An arginine on a surface strand of 5-hydroxyisourate hydrolase, from the Burkholderia cepacia complex, stands out among the alanines, valines and leucine beside it. The starting antibody Fv covers this patch, meeting the arginine with acidic side chains and a phenylalanine. All structures and binding effects described here are computed, and none has been measured.

Target sequence: MTGISTHLLDVTSGKPIVGVRIELFDLDARPPVLVARAASNADGRNDAPMMSGDLARSGTFELRFHLGAYFTAPDALLDVVAVRFTVTDPAQHYHVPLLCTPWYASVYRGS

Starting antibody: VH: QVQLQESGPGLVKPSETLSLTCTVSGFSVSDYFLHWVRQAPGKGLEWLGVIFGDVLADYNTPFTSRLTISVDTSKNQFSLKLSSVTAADTAVYYCAREESPGLQHWGQGTLVTVSS VL: EIVLTQSPDFQSVTPKEKVTITCRASQSVELQLHWYQQKPDQSPKLLIKHASTLQSGIPSRFSGSGSGTDFTLTINSLEAEDAATYYCQQSYSDLWTFGQGTKLEIK

Backbone model:
């Protein structure tokens, strides 16, 4: 399986984050180019991988998570969280989960 | 293989609601941005709106008060309802799937005529 | 709303000639500009994404260029099957728009 996927978890509630717009940019383009988009589903995931199959390639990419529409607390810190990463082997799958609250975000490569 | 097919009545009376369904195969309706686009006879393409699962929808500005796009995950379908139609809503209606920005996969289109 | 204006509205062309179609956006769309071909009684077909990326299965005589507000679709050596209507479309805004179309006919 190729492509890029994510899983969004609200650490405060322990529940998946639903309905967050997710954008994938190719940063090797000048200016950067939006190459895929998704939204987090009922499980907090994008079930269809982005940049998969014939579209898979190495490069520098950036996921943008539009959390501001989800976290409506008046003192929320996070609006858009951007995660820049490198795909060195496009034959692999890159799972990039996001754990967050209105004031904190953590990202890692999962499985 | 990815397939989309529009269905619904070909004739709708003025002031009534135009209702169309797109049945898809080869993918789940909840996994992609899915669009409606229409084309009046002899005219250009007009984007109507998009839906992603049951969580996000955007509608073209002139249609925000009349248009609803919805998903039925159990039937692997998404649908369009356009209320209060007039002759200006006569068009071929297409459903389409977005694959990286842009519409790679289209239905065959269905003509809806609004007439008394 | 981002308006896309194509030029010309229609053009009668001779096979093997170079054809150029332009699309001008009312504000910058960066590289989020895509080109479609629609033959009579058919659904639109995506030709080019992101101004210049030729889609799989599209003949190499098609090319695209531009960024920002000014974009060009080029058919280097027109073939008879290229008689169609061509549309540009922007995805820079959440509110997508199409150009009005350019119809190519064979002389």
């Amino acid at each position: 399986m190729t492509g890029i996927s994510t899983h969004l978890l609200d650490v405060t509630s322990g529940k998946p984050i639903v309905g967050v717009r997710i954008e994938l940019f190719d940063l090797d383009a000048r200016p950067p180019v939006l190459v895929a988009r998704a939204a987090s589903n009922a499980d907090g995931r994008n079930d269809a991988p982005m940049m998969s199959g014939d579209l898979a390639r190495s490069g520098t990419f950036e996921l943008r998570f539009h959390l501001g529409a989800y976290f409506t607390a008046p003192d929320a810190l996070l609006d858009v969280v951007a995660v820049r990463f490198t795909v060195t082997d496009p034959a692999q799958h890159y799972h990039v989960p996001l754990l967050c609250t209105p004031w904190y975000a953590s990202v890692y490569r999962g499985s | 293989q990815v397939q989309l097919q529009e269905s619904g009545p070909g004739l709708v009376k003025p002031s009534e609601t135009l209702s169309l369904t797109c049945t898809v195969s080869g993918f789940s309706v909840s996994d992609y941005f899915l669009h409606w686009v229409r084309q009046a006879p002899g005219k250009g393409l007009e984007w109507l709106g998009v839906i992603f699962g049951d969580v996000l929808a955007d509608y073209n500005t002139p249609f925000t008060s009349r248009l609803t796009i919805s998903v039925d995950t159990s039937k692997n379908q998404f649908s369009l309802k356009l209320s209060s139609v007039t002759a200006a809503d006569t068009a071929v209606y297409y459903c389409a799937r977005e694959e990286s920005p842009g519409l790679q996969h289209w239905g065959q289109g269905t003509l809806v005529t609004v007439s008394s | 709303e981002i308006v896309l204006t194509q030029s010309p509205d229609f053009q009668s062309v001779t096979p093997k000639e170079k054809v150029t179609i332009t699309c001008r956006a009312s504000q910058s769309v960066e590289l989020q500009l895509h080109w479609y071909q629609q033959k009579p009684d058919q659904s639109p077909k995506l030709l080019i994404k992101h101004a210049s990326t030729l889609q799989s299965g599209i003949p190499s005589r098609f090319s695209g260029s531009g960024s920002g507000t000014d974009f060009t679709l080029t058919i280097n050596s027109l073939e008879a099957e290229d008689a169609a209507t061509y549309y540009c479309q922007q995805s820079y805004s959440d509110l997508w728009t199409f150009g009005q179309g350019t119809k190519l006919e064979i002389k």

HC and LC mark the antibody's heavy and light chains, and residues without either label belong to the target. Numbering runs sequentially along each chain.

## Variant 1

Q: LC E30, in CDR-L1, rests against target P31. What does LC E30D do?

A: The modelled interface deteriorates sharply, and no reliable pose emerges. Since the charge is unchanged, the reach of glutamate may be what matters.

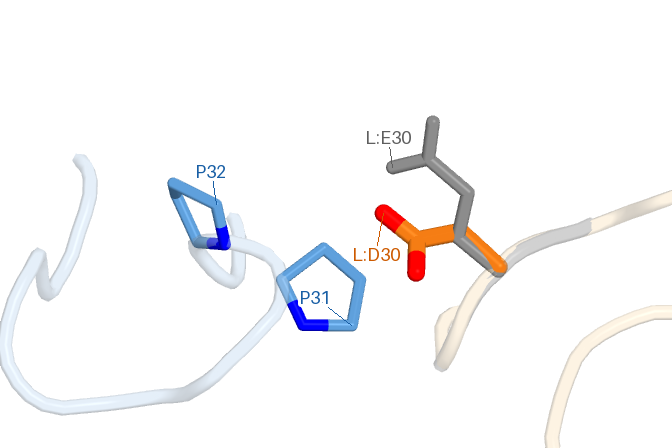
LC E30D beside target P31 and P32, with the old side chain gray, the new one orange and target residues blue. Here and below, any dashes link polar atoms that lie close in one sampled model; some don't hold up in repeat predictions, and the text doesn't count them.

## Variant 2

Q: HC P101, in CDR-H3, lies against target L34 and V35. How does HC P101W fare?

A: It is strongly disfavored by the calculation, which cannot place the antibody confidently. Tryptophan may be too bulky here, or the loop may need proline's rigidity.

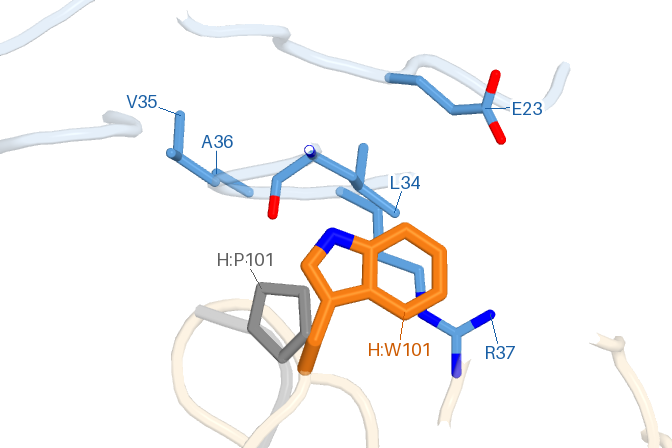
HC P101W with target E23 and L34 through R37.

## Variant 3

Q: LC E30G removes the side chain that touches target P31. What follows?

A: A predicted loss follows, with an uncertain pose. Glycine and aspartate are both shorter than glutamate, suggesting that its two methylene groups provide useful contact with the proline ring.

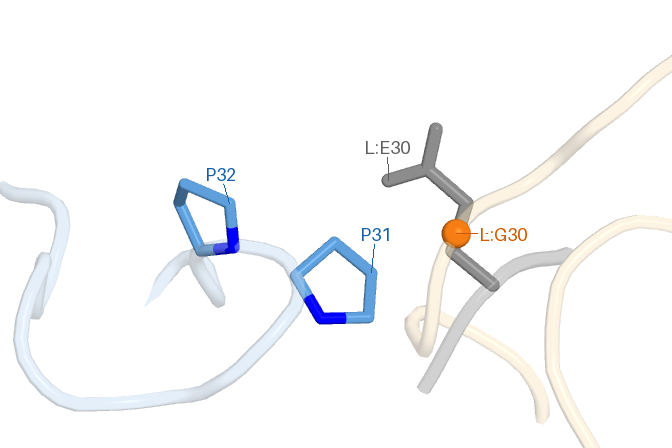
LC E30G near target P31 and P32.

## Variant 4

Q: HC D31, in CDR-H1, sits near target D47, another acid. What is the effect of HC D31N?

A: The modelled interface improves greatly, and this variant becomes the current lead. HC N31 now meets target A48, while LC D94 comes near the like-charged target E23. Swapping a carboxylate for a similarly sized amide probably relieves repulsion from D47.

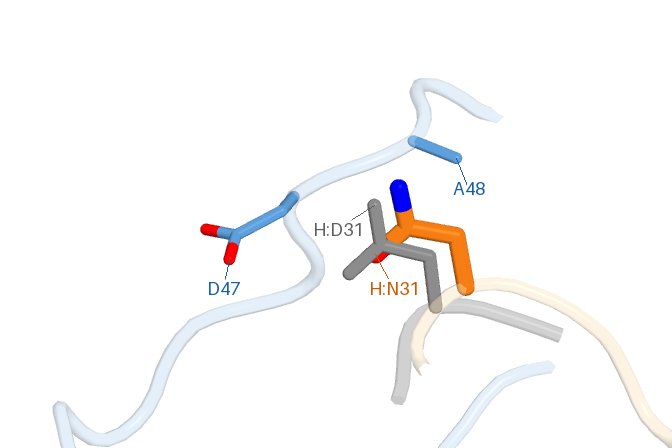
HC D31N with target D47 and A48.

## Variant 5

Q: HC V55, in CDR-H2, contacts target V18, G19 and N41 in the current lead. How does HC V55Y compare?

A: It comes out behind in the prediction. Tyrosine keeps those contacts and adds a hydrogen bond to the backbone of target A42, so the contacts alone do not explain the result. Its bulk may carry a cost.

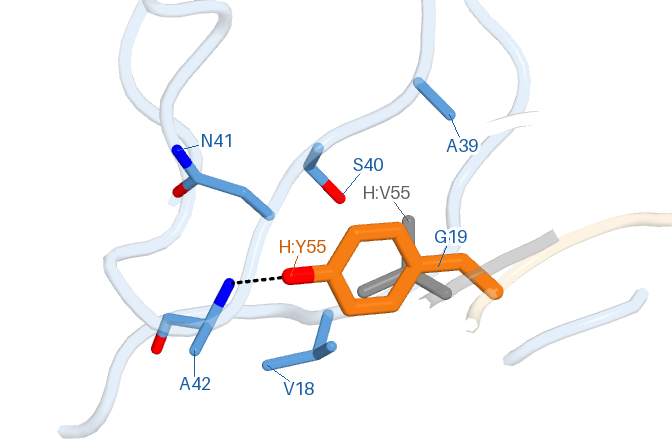
HC V55Y among target V18, G19 and A39 through A42.

## Variant 6

Q: HC L56, in CDR-H2, leans on target R21 and A39. What happens with HC L56M?

A: The mutation is disfavored by the calculation, although methionine touches the same residues. Its more flexible chain may cost more to hold in place than branched leucine.

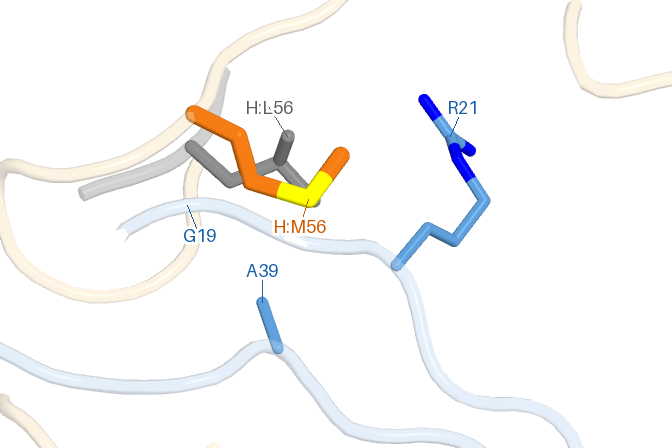
HC L56M beside target G19, R21 and A39.

## Variant 7

Q: HC E98, in CDR-H3, lies along target R37 and forms a salt bridge with it. What does HC E98Q bring?

A: It brings a large predicted loss and no dependable pose. Glutamine preserves the shape but lacks the charge, which points to the salt bridge as an anchor.

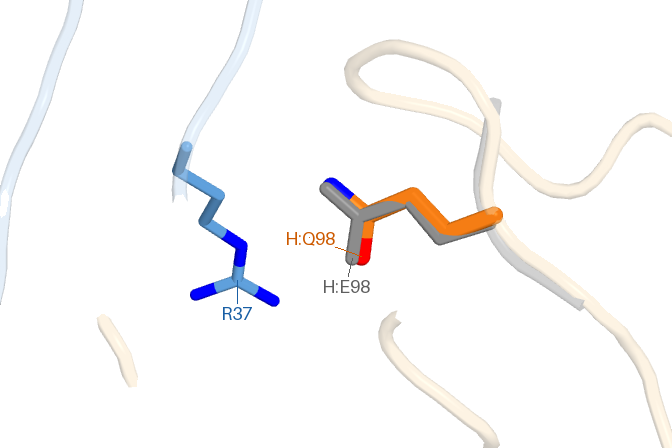
HC E98Q with target R37.

## Variant 8

Q: HC N31 touches target A48, HC F52 covers A38 and A39, HC L56 meets R21 and A39, and LC W96 in CDR-L3 grazes R37. How does HC N31S + HC F52Y + HC L56G + LC W96F fare?

A: The set is predicted to be very damaging, and the pose is unresolved. Losing leucine's packing or adding a hydroxyl near the alanines could contribute, but no mutation is isolated.

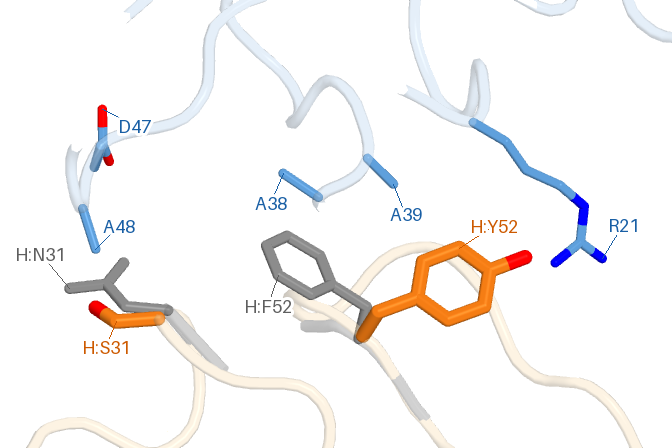
HC N31S + HC F52Y with target R21, A38, A39, D47 and A48.

## Variant 9

Q: HC D58, in CDR-H2, forms a salt bridge with target R21. What does lengthening it through HC D58E do?

A: The mutation is predicted to be tolerated, with little net change, and is not carried forward. Glutamate makes no lasting target contact, LC Q32 loses its contact with target L34, and LC D94 is no longer close to target E23. The bridge may be dispensable, or reduced repulsion may offset the losses.

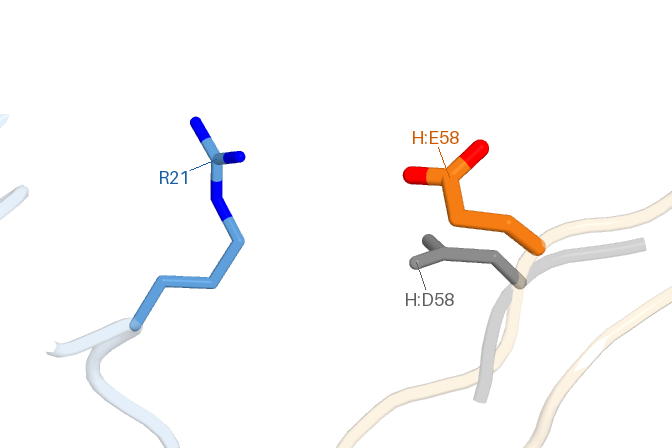
HC D58E near target R21.

## Variant 10

Q: LC Q32, in CDR-L1, sits against target L34. How does the less polar LC Q32M compare?

A: It comes out far behind in the prediction, without a trustworthy pose. The leucine contact does not explain this, though glutamine's amide may help organize the antibody's own loops.

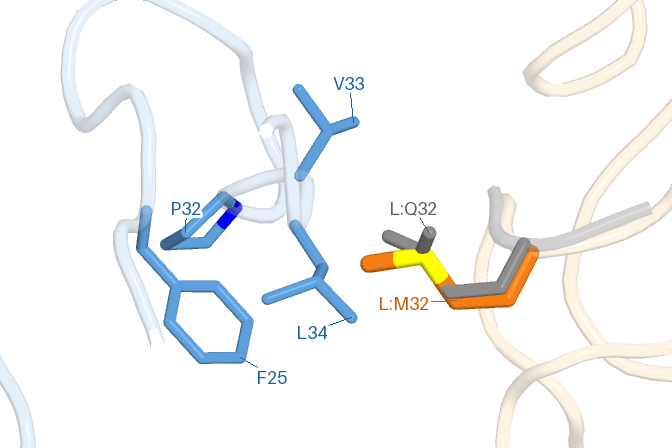
LC Q32M with target F25, P32, V33 and L34.

## Variant 11

Q: HC V55L adds one carbon to the side chain touching target V18, G19 and N41. What results?

A: The modelled interface deteriorates badly. Leucine keeps G19 and N41 but loses V18, while HC N31 parts from target A48 and LC Q32 from target L34. Together with the tyrosine result, this suggests that compact, beta-branched valine fits better than longer side chains.

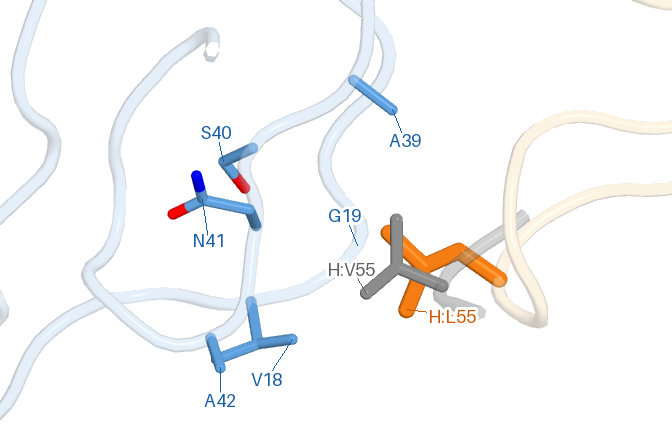
HC V55L among target V18, G19 and A39 through A42.

## Variant 12

Q: HC D58 and LC D94 (CDR-L3) both pair with target R21, the latter near E23. HC S100 (CDR-H3) hydrogen bonds to the V35 backbone, and LC H50 (CDR-L2) to the L34 backbone while touching V33 and V35. What does HC D58E + HC S100L + LC H50L + LC D94Q do?

A: It is heavily disfavored by the calculation, which settles on no clear pose. Leucine side chains cannot form those hydrogen bonds, and glutamine cannot form a salt bridge. HC D58E is tolerated alone, so the other mutations or their combination are likelier causes.

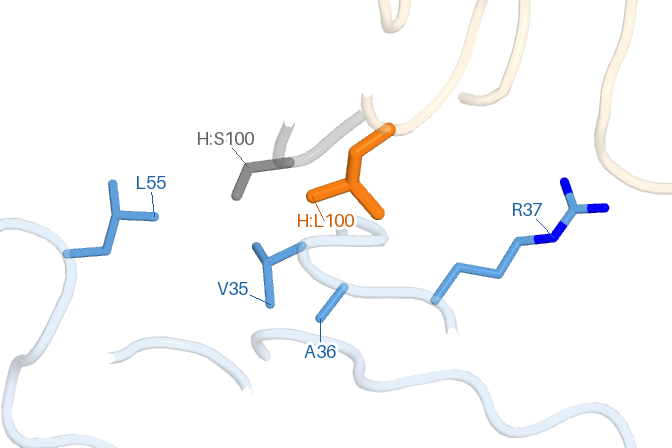
HC S100L with target V35, A36, R37 and L55.

## Variant 13

Q: HC H35 (CDR-H1) and HC V50 (CDR-H2) brush target R37, HC F52 covers A38 and A39, and HC D58 pairs with R21. What comes of HC H35L + HC V50L + HC F52I + HC D58P?

A: The predicted loss is large, and the antibody's placement is uncertain. Removing the aromatic ring may weaken packing and proline may distort CDR-H2, but the effects cannot be separated.

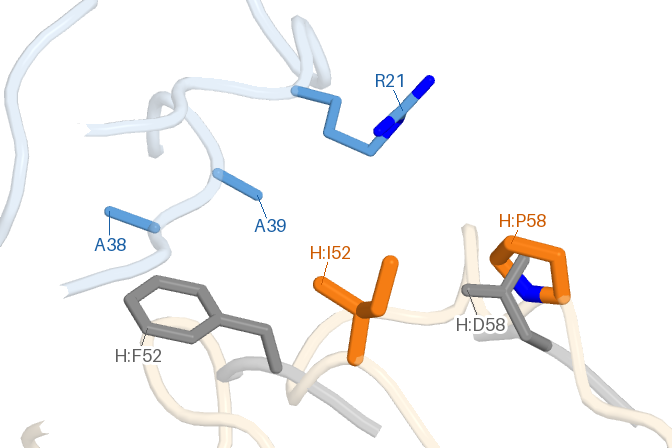
HC F52I + HC D58P beside target R21, A38 and A39.

## Variant 14

Q: LC Q55, in CDR-L2, has no consistent target contact. What is the effect of LC Q55E?

A: It is predicted to be advantageous and joins HC D31N in the current lead. Glutamate also makes no stable contact, so the interface offers no direct explanation. Longer-range electrostatics is one possibility.

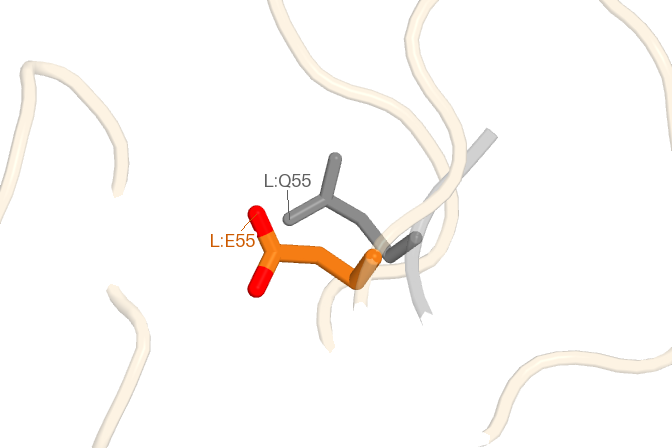
LC Q55E, with no target residue close enough to draw.

## Variant 15

Q: HC S100 now only grazes target V35, while HC L34 (CDR-H1), HC A57 (CDR-H2) and HC G102 (CDR-H3) have no regular target contact. How does HC L34S + HC A57T + HC S100A + HC G102T fare?

A: It comes out ahead in the prediction and becomes the current lead. HC A100 settles against target A36, HC T57 lightly touches target R21, and the other two still lack stable contacts. A methyl group may suit this nonpolar stretch, but the credit belongs to the set.

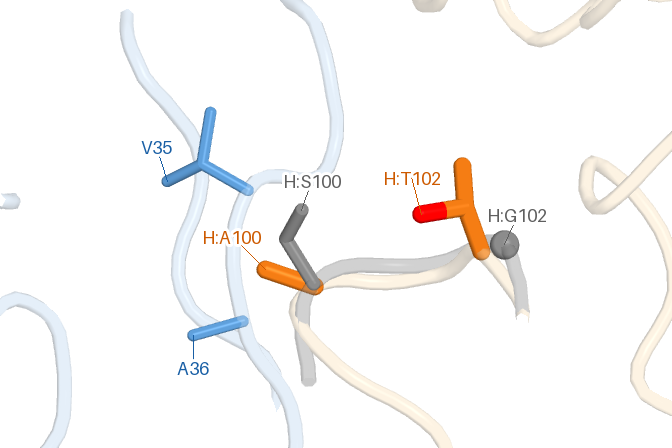
HC S100A + HC G102T near target V35 and A36.

## Variant 16

Q: HC L56 meets target R21 and A39, HC D58 pairs with R21, HC E99 in CDR-H3 has no lasting contact, and HC P101 now just brushes L34. What does HC L56V + HC D58E + HC E99D + HC P101E do?

A: The modelled interface deteriorates severely, leaving no convincing pose. A charge beside the target's leucine, a looser CDR-H3 or shorter reach toward R21 could each contribute.

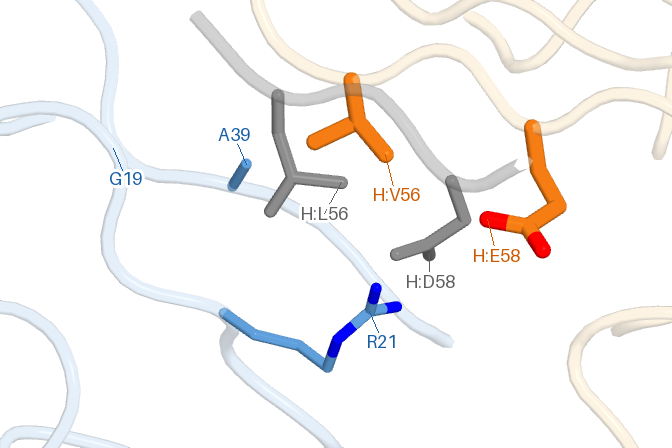
HC L56V + HC D58E with target G19, R21 and A39.

## The resulting design

Variant 15 is the best overall and comes out far ahead of the start in the prediction, with a confidently modelled interface. It carries HC D31N + HC L34S + HC A57T + HC S100A + HC G102T + LC Q55E.

Final antibody: VH: QVQLQESGPGLVKPSETLSLTCTVSGFSVSNYFSHWVRQAPGKGLEWLGVIFGDVLTDYNTPFTSRLTISVDTSKNQFSLKLSSVTAADTAVYYCAREEAPTLQHWGQGTLVTVSS VL: EIVLTQSPDFQSVTPKEKVTITCRASQSVELQLHWYQQKPDQSPKLLIKHASTLESGIPSRFSGSGSGTDFTLTINSLEAEDAATYYCQQSYSDLWTFGQGTKLEIK

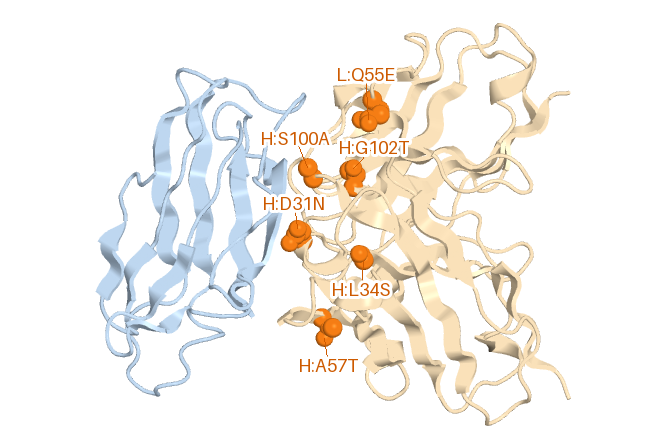
The final complex, with the target pale blue, the antibody pale orange and side chains that differ from the start as orange spheres.

## What this target wants

The predictions favor an acid at HC 98 facing target R37, and a neutral amide over an acid at HC 31 near D47. Target R21 pairs with HC D58 and LC D94, although the HC D58 bridge appears less critical.

Aromatic HC Y32, HC F33 and HC F52 cover target A48 and R37 through A39. LC L31 rests on P31 and V33, and LC H50 hydrogen bonds to the L34 backbone. Around them, the calculation favors compact valine at HC 55, branched leucine at HC 56, proline at HC 101, glutamate's length at LC 30 and polar glutamine at LC 32. It also favors glutamate at LC 55 and, as part of a set, alanine at HC 100.

The predictions argue against neutralizing HC E98, enlarging HC V55, putting a bulky ring at HC 101, shortening LC E30 or replacing several established contacts at once.